# Engineering a nanobody against a cyclic nucleotide-binding domain protein

The target is a cyclic nucleotide-binding domain-containing protein from Hyphomicrobiales, possibly represented here by a single domain. Its binding site combines a proline-containing loop, a hydrophobic patch on strands, and helices bearing both acidic and basic side chains.

Target sequence: MSLESDMEVLGEVPLFQELSRDQLRLLAFGAEHRALRAGEILFRAEARADAGFVVASGEVHLVEGEGEERRIAMTVGRGTLLGEMALMADTRRPSSAVTATDCDFIRISRPLFRRMLQEYPEIAVILHQRIRDDFLAMAHRILELNDVFDYDEDDDTPAGPRE

Starting nanobody: QVQLQESGGGLVQAGGSLRLSCAASGSSFTINIMGWYRQAPGKEREFVATIARGGRTNYADSVKGRFTISRDNAKNTVYLQMNSLKPEDTAVYYCAVRAYRSGAYNINFEYWGQGTQVTVSS

Structure prediction before any mutation:
Amino acid sequence: MSLESDMEVLGEVPLFQELSRDQLRLLAFGAEHRALRAGEILFRAEARADAGFVVASGEVHLVEGEGEERRIAMTVGRGTLLGEMALMADTRRPSSAVTATDCDFIRISRPLFRRMLQEYPEIAVILHQRIRDDFLAMAHRILELNDVFDYDEDDDTPAGPRE
Amino acid sequence: QVQLQESGGGLVQAGGSLRLSCAASGSSFTINIMGWYRQAPGKEREFVATIARGGRTNYADSVKGRFTISRDNAKNTVYLQMNSLKPEDTAVYYCAVRAYRSGAYNINFEYWGQGTQVTVSS
């Protein structure tokens, strides 16, 4: 598909909501495409992450656990960025990603992301802060998920009147 | 969850104008993309316009130059100014948003309004 199509998908990514068309164009132009058929592994849990993957089409299972304890923690689709922390630093995948359907991905390498920040330093602080905030939120959620079947969303139980 | 309340639909003569609005309220989600879709009787729902949190817009070719989408991030409200309306613009217009909660693998959740009827008479 075209550069325009890639820019549309990238523009749906939560992290990229503040990007201009020129900034999206830089990412789309430098990105790589990867296609997988249903049932294939995009990456495994604990693997070193050197890039983020945007789901351009299809659905992907995020899988946690091992052996017979494997479970689909979440299913994600178009506009989801997998591995946003990998855009900033060497990290490891928190889960495996396995395609549920035939999928197309847009691969954004760390060097490409770094180039975008160098070309557009005005957005760099915003993106860096958002990635840091997302990482901290993910780490907190992973600690909560140590209780395996955490279906109890604590509603926003008020801490009392001191809201 | 995110609740959507649309308003502004109605009956208008060809060449006229209407302004739709849709307010998003509810949970602790961040509203990323807000937009409008429409469905005429016997047809599939079609894209009309979207606007990102940062202000980027996208329009269907059939409405470019006639419709303008805007949003007020403080109120989580999206607007669709529809000018030079044609009978073929007659449809139920649906507000839609994509929202996410940090730490959930940055997944967009999609929410839809109940729709508002727009009827353009010739």

Every structure and every effect on binding described here comes from computation, not measurement. Numbering runs sequentially along each chain, and residues belong to the nanobody unless labelled as the target's.

Initially, CDR1 and CDR2 gather around target residues G11 to L24, while CDR3 covers target P14 and reaches the strands. Each variant is built on and compared with the reference, the best design so far.

## S28I, N32Y and N106S

With S28I, N32Y and N106S, computed binding goes down. In the reference, S28 has no lasting contact, N32 rests on target P14 and Q17, and N106 touches target P14 and hydrogen-bonds to target E84. Serine may be too short for that bond, but the variant cannot be placed reliably, so the cause stays open.

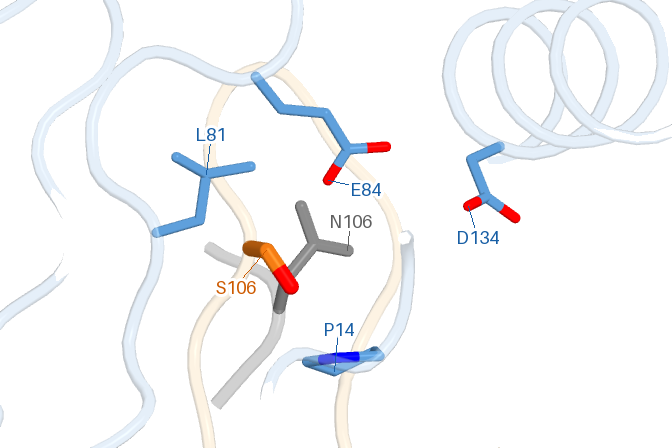
N106S is shown with the old side chain in gray, the new one in orange, and target P14, L81, E84 and D134 in blue. Throughout, dashed lines are the polar contacts of just the one model drawn; the discussion ignores those that don't recur across predictions.

## N32Y

N32Y alone is computed to be unfavorable. It puts a large aromatic ring where a small amide meets target P14 and Q17. No dependable structure emerges to explain the loss, and the starting design remains the reference.

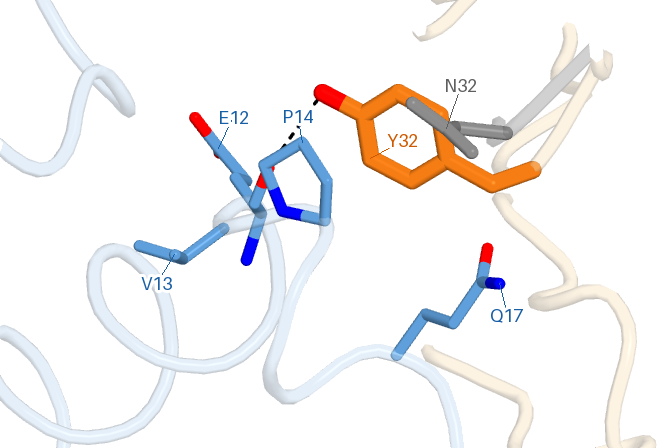
N32Y appears beside target E12, V13, P14 and Q17.

## N32Y, S102P and N108P

Combining N32Y, S102P and N108P makes the nanobody far more likely to bind, by the model. Y32 keeps the contacts with target P14 and Q17 and adds packing and a hydrogen bond to the backbone at target E12. In CDR3, P102 trades serine's hydrogen bond to target D134 for packing against target D134 and A137, while its backbone bonds to target R141. P108 gives up a bond to the target E12 backbone and lies against target P14, G79 and T80.

The prolines may stiffen CDR3 in a useful shape. Since N32Y alone is predicted to hurt, at least one proline seems necessary for the gain. All three swaps enter the reference.

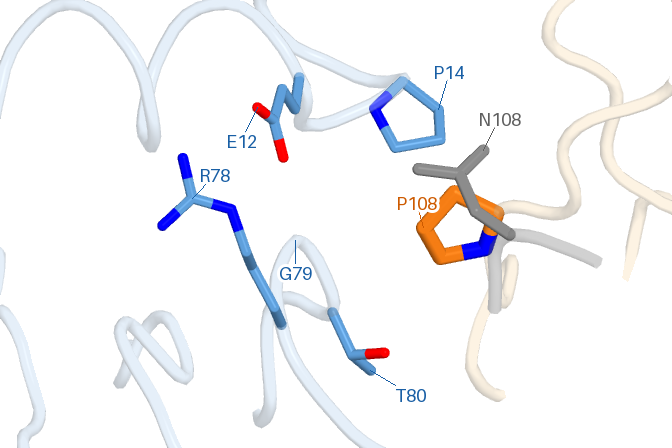
N108P is drawn with target E12, P14, R78, G79 and T80.

## I107V

The predicted effect of I107V is negative. Both side chains touch target M74 and V76, but valine has one carbon fewer and probably covers this hydrophobic patch less completely.

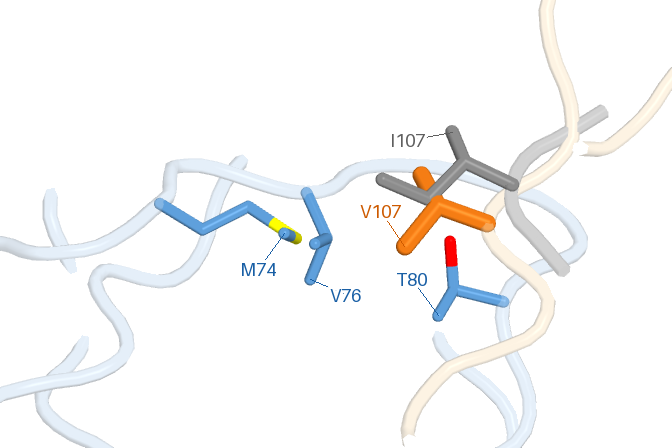
I107V is shown with target M74, V76 and T80.

## R98K, R101Q and I107L

Computed binding falls steeply with R98K, R101Q and I107L. K98 loses arginine's contact with target E12. Q101 removes a positive charge near target R141, but also most of the packing there. L107 still meets target M74 and V76, although it branches differently. Lost packing may outweigh any relief of repulsion, but no swap can be singled out.

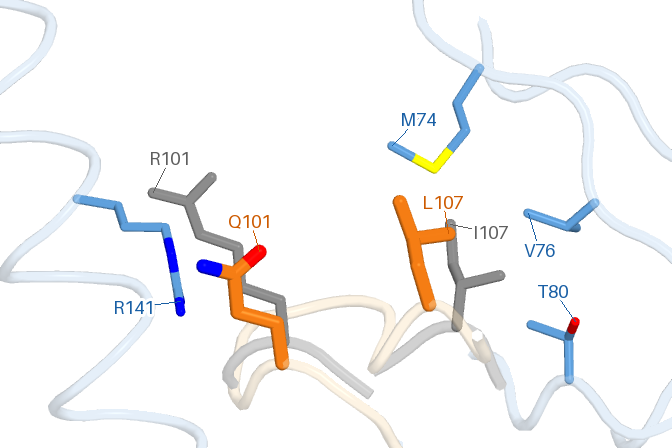
I107L and R101Q appear with target M74, V76, T80 and R141.

## I33T, G54A and R98Y

Together, I33T, G54A and R98Y are computed to be strongly unfavorable. In the reference, I33 has no stable partner, the G54 backbone bonds to target E18, and R98 lies against target E12. Alanine could restrict the CDR2 turn, and tyrosine removes a complementary charge, but the variant's placement is too uncertain to confirm either idea.

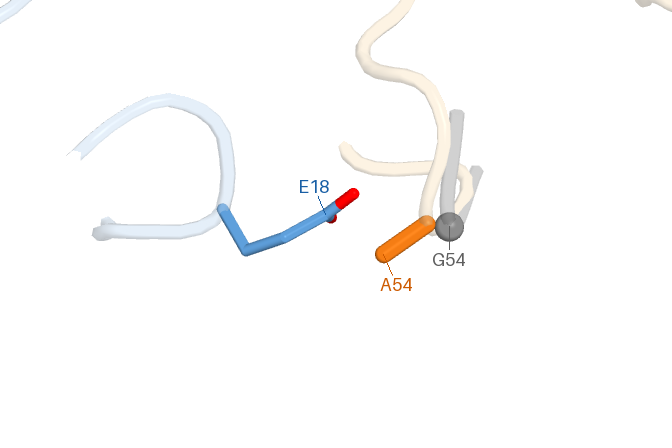
G54A, laid onto the earlier design's pose, is shown near target E18.

## N106S, P108S and F109Y

A variant carrying N106S, P108S and F109Y is much less likely to bind, by the model. Beforehand, N106 only grazes the target and F109 makes no persistent contact, whereas P108 sits against target P14, G79 and T80. Losing the proline ring is a plausible cause, though there is no trustworthy new structure to inspect.

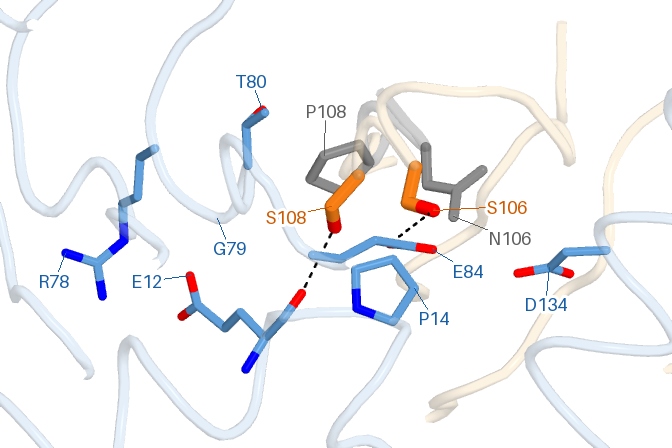
P108S and N106S are drawn with target residues including P14, G79, T80 and E84.

## Y100F, R101L and P108A

For Y100F, R101L and P108A, the predicted effect is negative. F100 stays on target P14 but lacks the hydroxyl that bonds to target D134, and L101 loses touch with target R141. A108 retains packing against target P14 and G79. The whole nanobody also shifts, which blurs each swap's contribution.

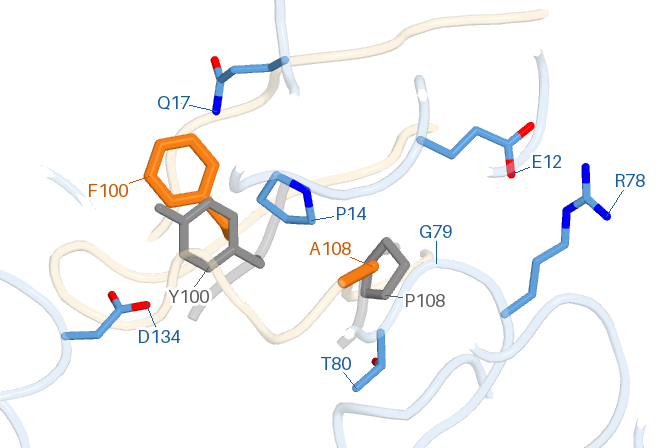
P108A and Y100F appear among target residues including P14, G79, T80 and D134.

## R53S, P102Y and N106G

R53S, P102Y and N106G send computed binding sharply down. They remove a positive charge near target R130, replace the proline resting on target D134 and A137, and delete a lightly engaged amide. Losing a proline while gaining a glycine may loosen CDR3, but the model settles on no clear arrangement.

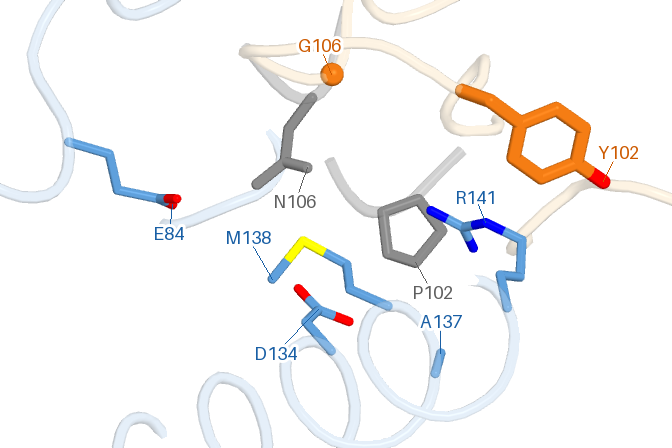
P102Y and N106G, overlaid on the earlier pose, are shown with target E84, D134, A137, M138 and R141.

## R53L

The single swap R53L is computed to be highly unfavorable. R53 lies near the like-charged target R130, so removing its charge might seem helpful. Leucine may simply suit these polar surroundings poorly, although no reliable complex is available to show it.

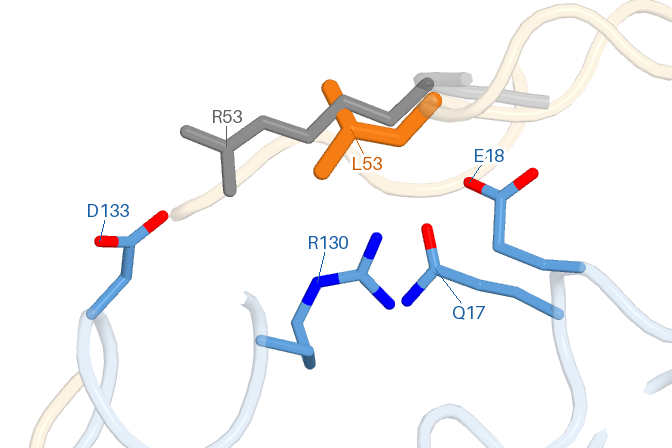
R53L, placed on the earlier pose, appears with target Q17, E18, R130 and D133.

## A52T

A52T has a large negative predicted effect. Alanine only brushes target Q17 and E18, and the variant has no well-defined placement. The branched threonine might crowd this loop or distort CDR2.

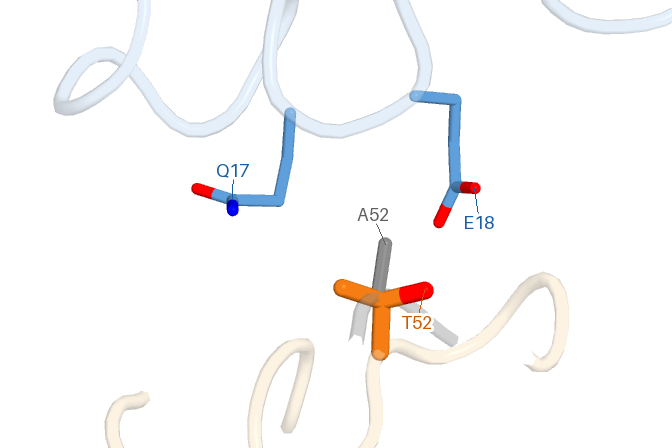
A52T is shown next to target Q17 and E18.

## R53S, R56K and Y105M

By the model, R53S, R56K and Y105M leave the nanobody less likely to bind. S53 gains a hydrogen bond to target Q17, and K56 bonds to the target backbone at L19 instead of E18. Y105 covers target L62, M74 and L82 and bonds to target S95, but M105 moves to target L15, R130 and D134 as the nanobody shifts. Leaving the hydrophobic patch may account for the loss.

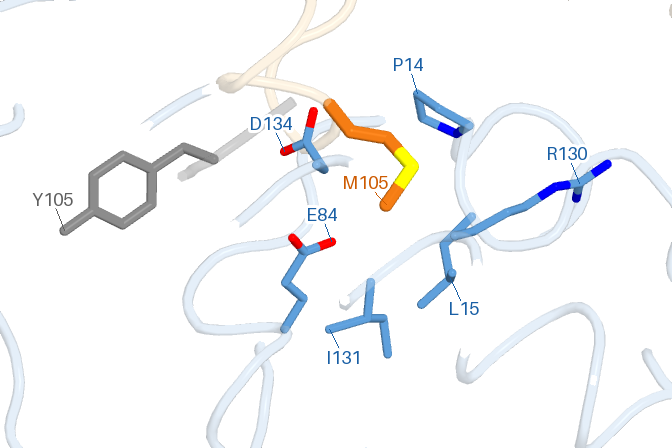
Y105M is drawn with target P14, L15, R130 and D134, with the old binder laid onto the new pose.

## R53S

With R53S alone, computed binding goes up. Serine removes the like-charge pairing with target R130 and hydrogen-bonds to target Q17. Nearby, G54 regains its backbone bond to target Q17, and R56 reaches target G11 and L24. Leucine also removes the charge yet fares badly, so serine's small size and polarity probably matter. R53S joins the reference, and the earlier losses in variants containing it likely stem from the accompanying swaps.

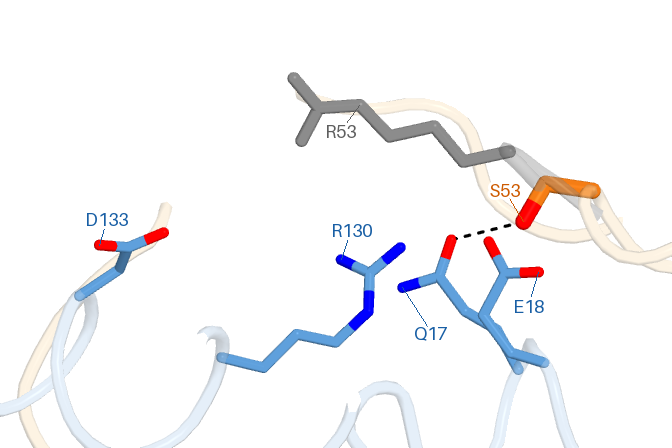
R53S appears with target Q17, E18, R130 and D133.

## Y32F, R98T and N106R

The combination of Y32F, R98T and N106R is computed to be very unfavorable. F32 keeps the ring packing but cannot hydrogen-bond to the target E12 backbone, and T98 loses the salt bridge to that same residue. R106 forms salt bridges with target E84 and D134, which apparently do not compensate.

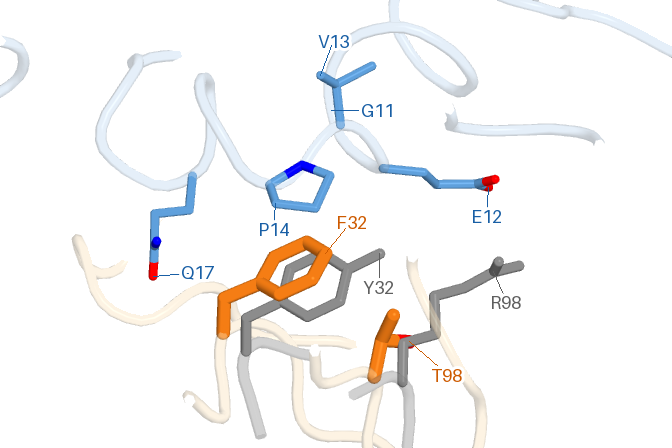
Y32F and R98T are shown with target G11, E12, V13, P14 and Q17.

## T30R, A104P and F109Y

T30R, A104P and F109Y have a positive predicted effect. Where T30 has no regular partner, R30 forms a salt bridge with target D134 and bonds to the target D133 backbone, despite approaching target R130. P104 rests on target M138 as alanine does, and Y109 remains without a steady contact. The new contacts point to R30, but its effect is not isolated. All three swaps are carried forward.

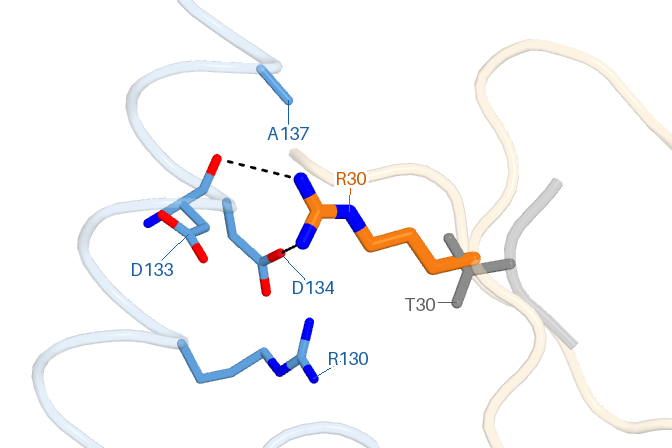
T30R is drawn beside target R130, D133, D134 and A137.

## I107Y

I107Y lowers computed binding greatly. Tyrosine still touches target M74 and V76, but elsewhere Y32 loses packing against target E12, S53 its bond to target Q17, and N106 its contact with target P14. Although other contacts with target Q17 appear, the bulky ring may disturb how the nanobody sits.

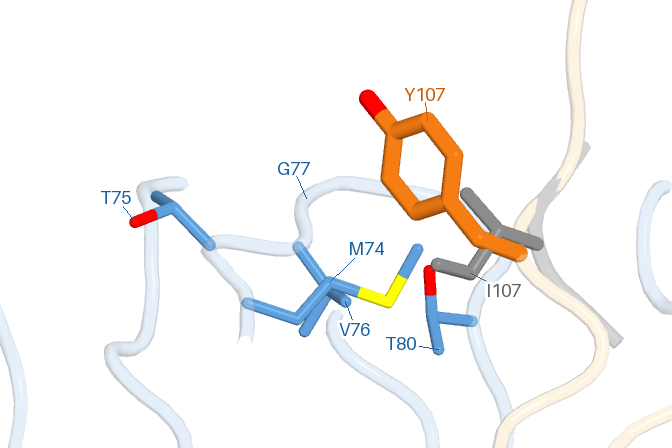
I107Y appears with target M74, T75, V76, G77 and T80.

## The resulting design and what the target wants

The best design carries T30R, N32Y, R53S, S102P, A104P, N108P and F109Y. Its interface is modelled with confidence, and it is predicted to be far more likely to bind than the starting nanobody.

Best sequence: QVQLQESGGGLVQAGGSLRLSCAASGSSFRIYIMGWYRQAPGKEREFVATIASGGRTNYADSVKGRFTISRDNAKNTVYLQMNSLKPEDTAVYYCAVRAYRPGPYNIPYEYWGQGTQVTVSS

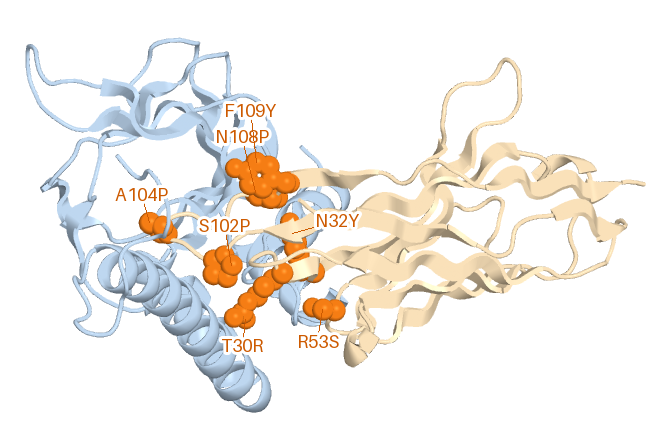
The whole complex shows the target in pale blue and the nanobody in pale orange, with side chains changed from the start as orange spheres.

Around target E12, P14 and Q17, the predictions favor packing combined with specific polar bonds: tyrosine at 32 alongside the CDR3 prolines, arginine at 98, and a compact CDR2 with A52, S53 and G54. On the target's hydrophobic strands, they favor tyrosine at 105, isoleucine at 107 and proline at 108. Along the target helix bearing D134, they favor R30 and Y100 as polar partners, with prolines at 102 and 104 supplying packing. Many of these preferences rest on grouped swaps and may depend on context.

Single swaps give the clearest predicted warnings: avoid threonine at 52, leucine at 53, and either the smaller valine or the larger tyrosine at 107. Grouped swaps also argue against losing the bonds to target E12 or replacing P102 and P108.